Nanobody mutations against a Listeria grayi GNAT acetyltransferase

Target, a GNAT family acetyltransferase or one domain of it: MEFREAANKIYVVNDSGETIGTASLSFPKPDIFTIDSVVVVEAARGRGLAAKLVELSVIRAIREEKKIVPVCSYAVAQFEKRTDYQLVEAAHL

Starting nanobody: EVQLVESGGGLVQTGDSLRLSCAASGSTSSKYPAAWFRQAPGKQRELVARVPRRGRKSYADFAKVRFTISRDTAKQTVYLQMSSLRPEDTAVYYCAVMDLYGSYWGQGTQVTVSS

Modelled complex:
């Protein structure tokens, strides 16, 4: 199982190379990106993959010196639960 | 490993000023994002102010006028200058830093503002 990063997503693949989870991102401004969706295939749920995809998005924001607007409900809930994520949270665009 | 130590808290009166300090030690860069949070009894921990690695500082609405966050990169220290203190500012104040490996918290410093 391996986490990978592309320009507008962070995703995880199984040992067969099949994508089993994705955090989709948008970059509406140079210093802000949004987390638009976090999806994990049903067979891979219950392993903490969705939370890890959000965590890796936060790490990406640190690395790229950007802030995050959580858009999808899962991302919003994660940012409400994790006080430390507020270091990179933007209130709005 | 990064260790954070807050200091400067205490008992003060309404209208007083305090300066909180957060000294970082260890291998992290002092340029990573840093912030001050506070937690009053029975309330959730809330953001007060933050300073990013690059770019503008930002403040919670209650802090915008009365509080100033600053950083001394040579000393790896982040400050929170608090003025015009009110009883509602009574809380434990925590500093936090987030790097590429995780987030780090100090143990907190108590600020108590009496009427």
């Amino acid at each position: 199982m391996e986490f990978r990063e592309a320009a507008n997503k962070i995703y995880v693949v199984n040992d067969s190379g099949e994508t089993i989870g994705t955090a989709s991102l948008s970059f509406p401004k140079p210093d802000i990106f949004t987390i638009d969706s976090v999806v994990v295939v049903e067979a891979a749920r219950g392993r903490g993959l969705a939370a890890k995809l959000v965590e890796l998005s936060v790490i990406r924001a640190i690395r790229e010196e950007k802030k995050i607007v959580p858009v999808c409900s899962y991302a919003v809930a994660q940012f409400e639960k994790r006080t430390d994520y507020q270091l990179v949270e933007a209130a709005h665009l | 490993e990064v260790q954070l130590v807050e200091s400067g808290g205490g008992l003060v009166q309404t209208g007083d000023s305090l300066r909180l300090s957060c000294a970082a030690s260890g291998s992290t860069s002092s340029k990573y994002p840093a912030a001050w949070f506070r937690q009053a009894p029975g309330k959730q921990r809330e953001l007060v102010a933050r300073v990013p690695r690059r770019g503008r500082k930002s403040y919670a609405d209650f802090a915008k006028v009365r509080f100033t966050i600053s950083r001394d990169t040579a000393k790896q220290t982040v400050y929170l200058q608090m003025s015009s203190l009110r009883p509602e500012d009574t809380a434990v104040y925590y500093c936090a830093v987030m790097d590429l490996y995780g987030s780090y918290w100090g143990q907190g410093t108590q600020v108590t503002v009496s009427s």

Numbering ran sequentially along each chain, without an antibody scheme. The starting site combined the target's helical I62, R63 and T83 to L87 with loop residue E65 and strand residue K67. The nanobody's CDR1 and CDR3 covered I62, its framework F37 lay against L87, and its CDR2 arginines faced E65 and K67. Every structure and binding verdict here came from computation, not experiment. Mutations were always in the nanobody, and each mutant was built from and compared with the best design so far, called the reference.

With Y32V/V97Q/D99E, the modelled interface deteriorated sharply. CDR1's Y32 had rested on target I62, while CDR3's V97 and D99 only grazed the target. Losing the aromatic ring may have mattered, but the mutant could not be placed reliably.

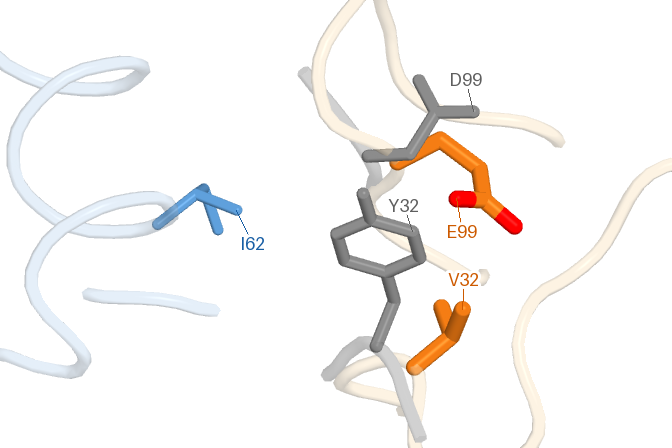
D99E and Y32V overlaid on the reference pose near target I62, with old side chains gray, new ones orange and target residues blue. Each close-up shows one of several predicted models, with close polar atoms joined by dashes; the discussion ignores those that don't recur across predictions.

P33K/A34T/A96E left predicted affinity about the same. The pose changed, however: CDR1 position 33 lost its contact with target I62, T34 found no steady partner, and CDR3's E96 hydrogen-bonded to target S73. The tie therefore said little about the original site.

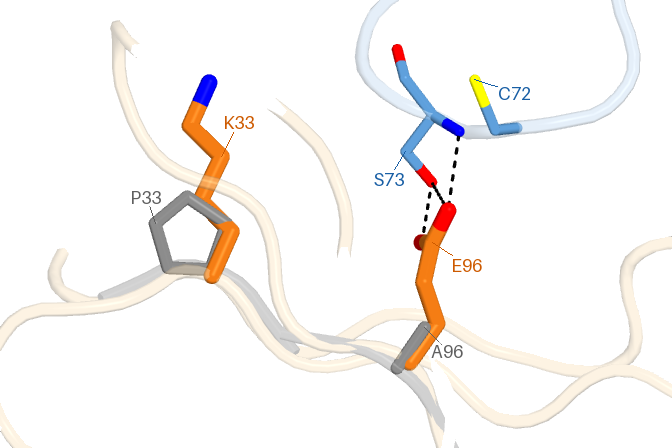
A96E and P33K near target C72 and S73, with the old binder overlaid on the new pose.

R54H/V97L/M98F was far less likely to bind, by the model, and had no dependable pose. CDR2's R54 had formed a salt bridge with target E65, and CDR3's M98 had nestled among target V58, I62, D84 and Y85. A rigid phenyl ring may have fitted poorly there, though no mutation was isolated.

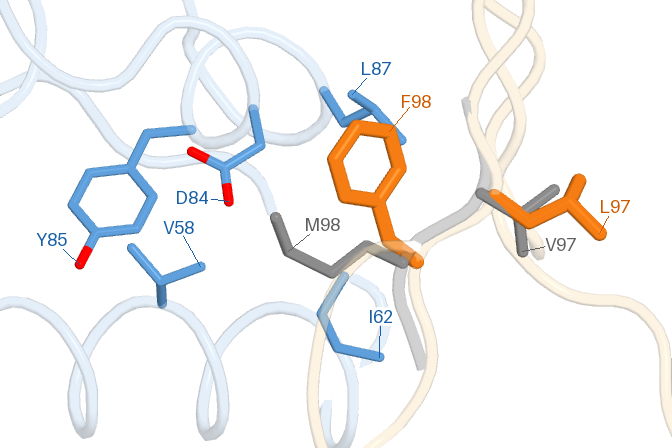
M98F and V97L on the reference pose, with target V58, I62, D84, Y85 and L87.

For R50L/D99E/S103F, predicted affinity decreased steeply. CDR2's R50 had hydrogen-bonded to the target backbone at Q86 and E89, and CDR3's S103 to target D84. Neither new side chain at those positions could do so, and the pose became uncertain.

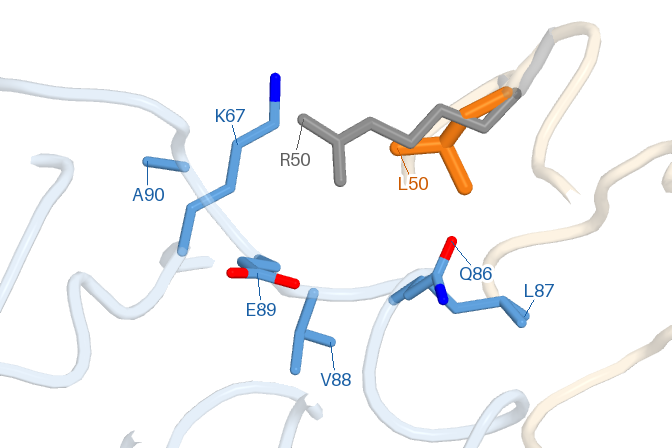
R50L on the reference pose, beside target K67 and Q86 to A90.

R50H/R53Y/S103H also made the modelled interface deteriorate greatly, leaving no trustworthy placement. Histidine lacked R50's reach toward the target backbone, and tyrosine could not reproduce R53's salt bridge with target E65. Their effects could not be separated from that of S103H.

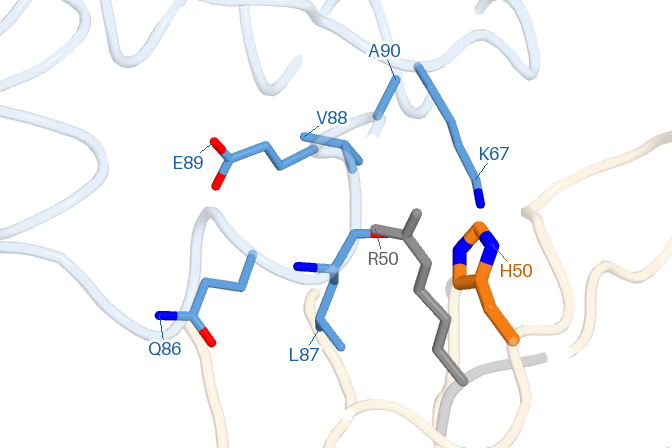
R50H beside target K67 and Q86 to A90.

With P33I/R54S/M98A, the modelled interface improved. Position 33 switched from target I62 to L87, a good hydrophobic match for isoleucine. S54 hydrogen-bonded to target E65 in place of the salt bridge, and A98 gave up most of methionine's packing. The nanobody's P52 now met E65, while R53 let go of it. No single mutation could be credited, and all three entered the reference.

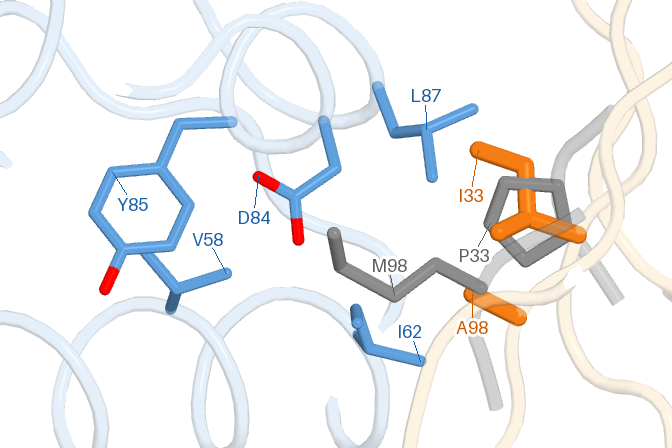
M98A and P33I with target V58, I62, D84, Y85 and L87.

P52F increased predicted affinity and was kept. This CDR2 position still lay against target E65, where the larger ring presumably covered more of the glutamate's aliphatic stem. The nanobody's R56 also gained a salt bridge with target D31 and a hydrogen bond to the E65 backbone, although hydrogen bonds to target Q86 were lost.

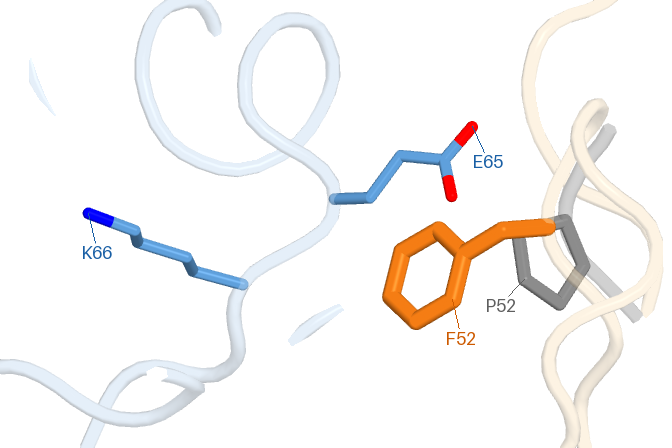
P52F beside target E65 and K66.

A34T alone left the modelled interface about as good as before and was set aside. Neither alanine nor threonine at this CDR1 position held a steady contact, and nearby gains on target L87 brought no net benefit.

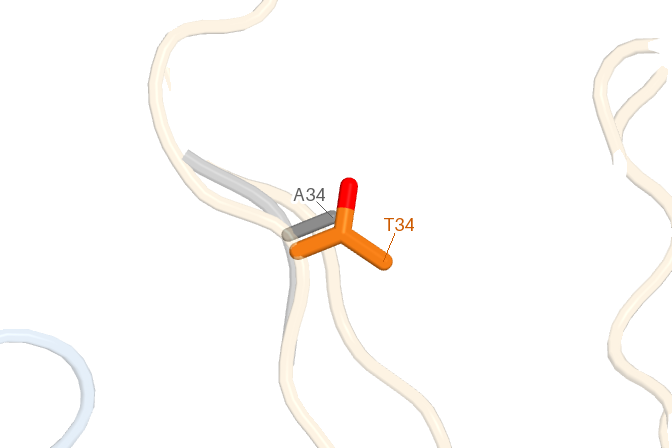
A34T, with no target residue close enough to draw.

F52W was about as likely to bind as the reference, by the model. Tryptophan extended the contact from target E65 to K66 and V88, while the nanobody's R56 traded its salt bridge from target D31 to E65. Either aromatic seemed to suit the position, and F52 stayed.

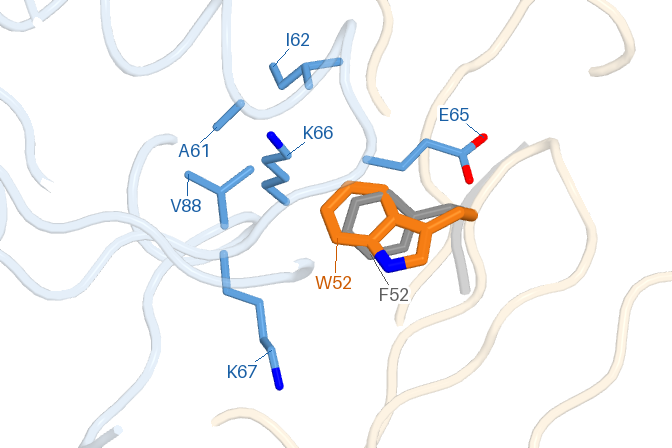
F52W among target A61, I62, E65, K66, K67 and V88.

Predicted affinity decreased drastically with S54N/A98V/S103N, for which no pose could be trusted. S54 had hydrogen-bonded to target E65, while A98 and S103 had skimmed target L87. Each replacement was larger, so crowding was a possible cause.

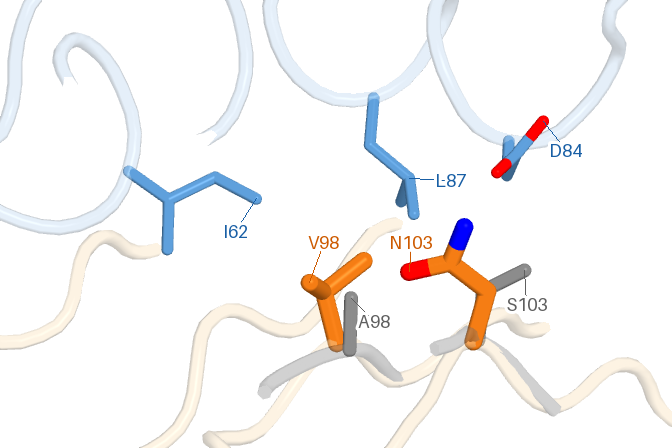
S103N and A98V on the reference pose, near target I62, D84 and L87.

A98Y/D99A/S103H in CDR3 was far less likely to bind, by the model. The old residues had made only glancing contacts around target I62, D84 and L87. The new rings may have lacked room, but without a reliable pose this remained a guess.

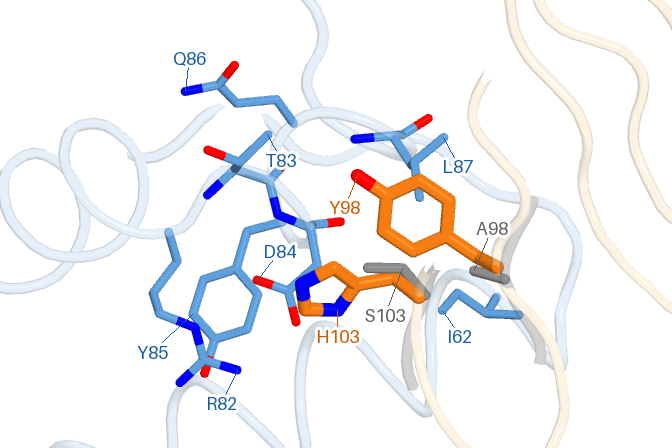
S103H and A98Y on the reference pose, near target I62 and R82 to L87.

A34T/S58D/G102S improved the modelled interface and became the reference. In CDR2, S58 had only brushed target K67, whereas D58 formed a salt bridge with it, and the nanobody's R50 no longer held its positive charge close to that lysine. T34 and S102 made no steady contacts, but neighbouring Y101 gained one with target I59. Charge pairing was the most plausible explanation, though S58D was not tested alone.

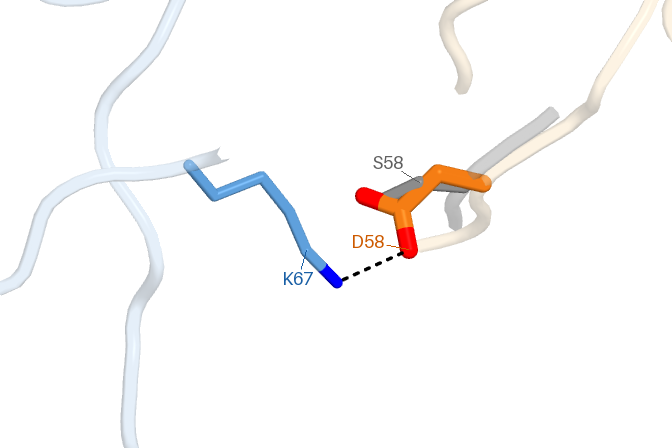
S58D beside target K67.

K31I/R56K/S103G produced no appreciable change in predicted affinity and was not kept. The nanobody's position 31 stayed clear of the target, and G103 only grazed target D84. K56 preserved arginine's salt bridge with target D31 and its hydrogen bond to the E65 backbone.

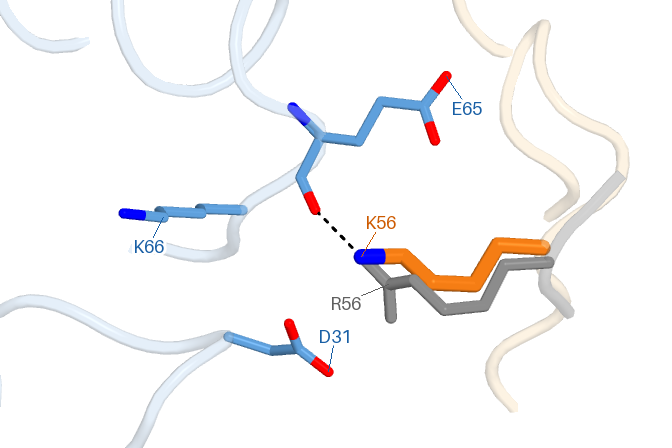
R56K with target D31, E65 and K66.

R56K by itself also left predicted affinity level, so R56 stayed. This time lysine lost the salt bridge with target D31, but kept the backbone hydrogen bond and leaned against target E65. That salt bridge thus appeared dispensable.

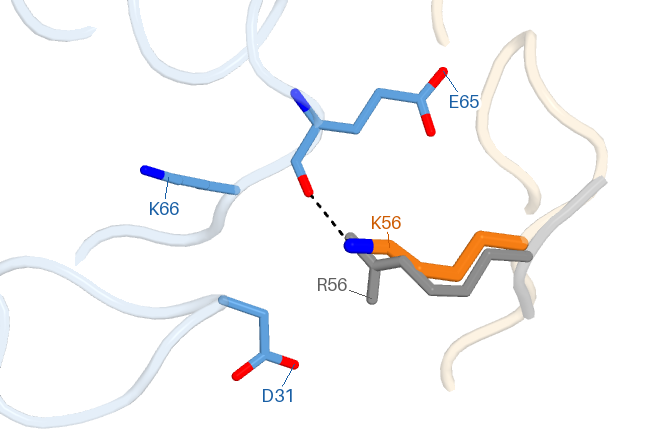
The single mutation R56K near target D31, E65 and K66.

The modelled interface deteriorated greatly with I33L/R56F/L100V. L33 still met target L87, but F56 merely rested against target D31, without arginine's polar contacts. CDR3's L100 had spanned target I59, I62 and R63, whereas the shorter valine scarcely reached I59. Either loss could have contributed.

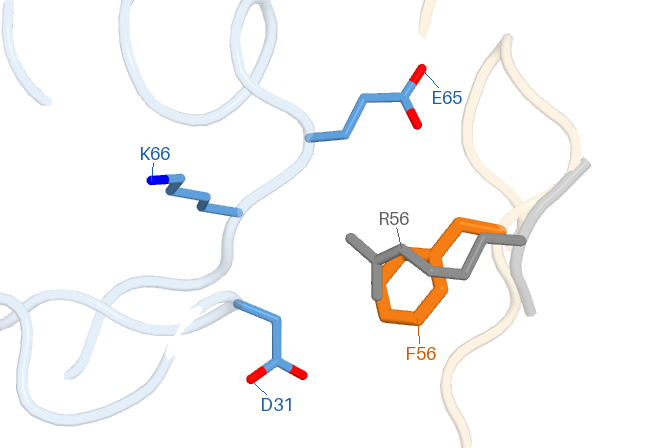
R56F beside target D31, E65 and K66.

R50L alone decreased predicted affinity. Leucine remained against target K67 but lost arginine's hydrogen bonds to the target backbone at L87 and E89, and the nanobody's W105 slipped off L87. This suggested that a long hydrogen-bond donor was valuable here, even beside a lysine.

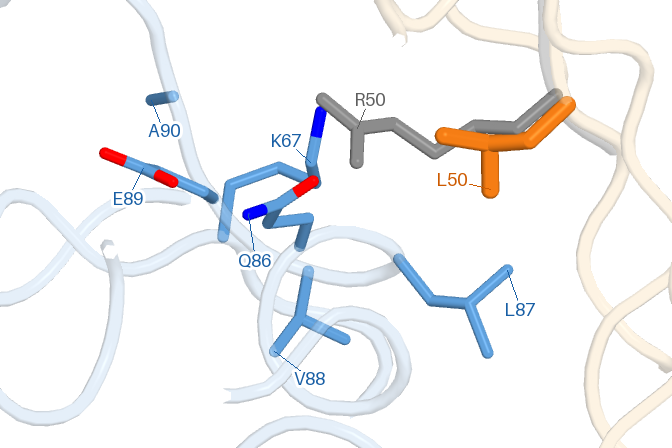
The single mutation R50L with target K67 and Q86 to A90.

D58Q/L100D/Y101V was much less likely to bind, by the model, and could not be positioned with confidence. It removed the charge paired with target K67, put a carboxylate where leucine had covered target I59 and I62, and took away the ring lying on I59. The costs could not be apportioned.

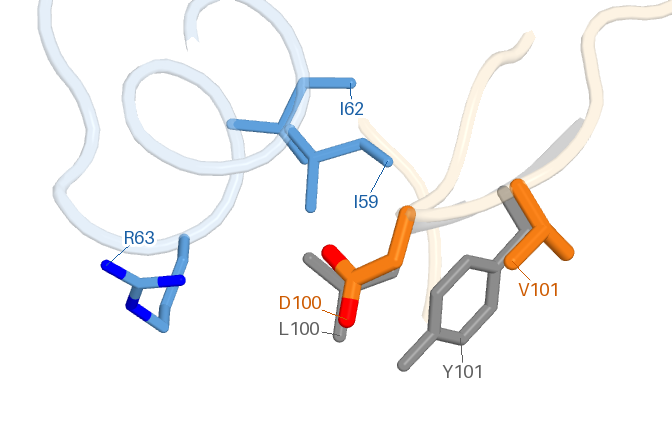
L100D and Y101V near target I59, I62 and R63.

With L100S, predicted affinity decreased sharply. Serine kept contact with target I59 but lost I62 and R63, and the nanobody's R56 lost its salt bridge with target D31. This single mutation suggested that the helix needed a sizeable hydrophobic partner, consistent with the valine and aspartate mutants.

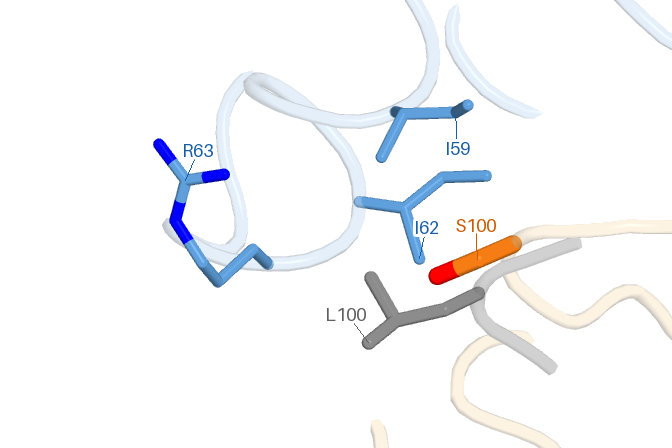
L100S beside target I59, I62 and R63.

The best design overall carried P33I/A34T/P52F/R54S/S58D/M98A/G102S. Its modelled interface was confident and greatly improved over the start.

Final nanobody: EVQLVESGGGLVQTGDSLRLSCAASGSTSSKYITAWFRQAPGKQRELVARVFRSGRKDYADFAKVRFTISRDTAKQTVYLQMSSLRPEDTAVYYCAVADLYSSYWGQGTQVTVSS

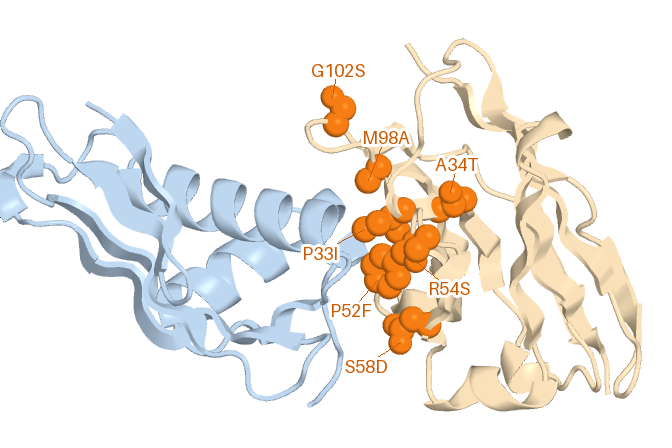
The final complex, with the target pale blue, the binder pale orange and side chains that differ from the start as orange spheres.

The predictions favored hydrophobic cover for the target's helices, with polar contacts alongside. The nanobody's L100, flanked by Y32 and Y101, covered target I59, I62 and R63, while I33, F37 and W105 gathered around target L87. In CDR2, the predictions favored arginine at 50 for the target backbone at L87 and E89, and an aromatic at 52 against target E65. Arginine or lysine at 56 served the E65 backbone. Serine at 54 for target E65 and aspartate at 58 for target K67 also suited the model, though each arrived with other mutations.

The clearest things to avoid, by these predictions, were a small polar residue at nanobody position 100 and the loss of R50's hydrogen bonds. Enlarging A98 or S103 also looked risky, but that evidence came only from combined mutants.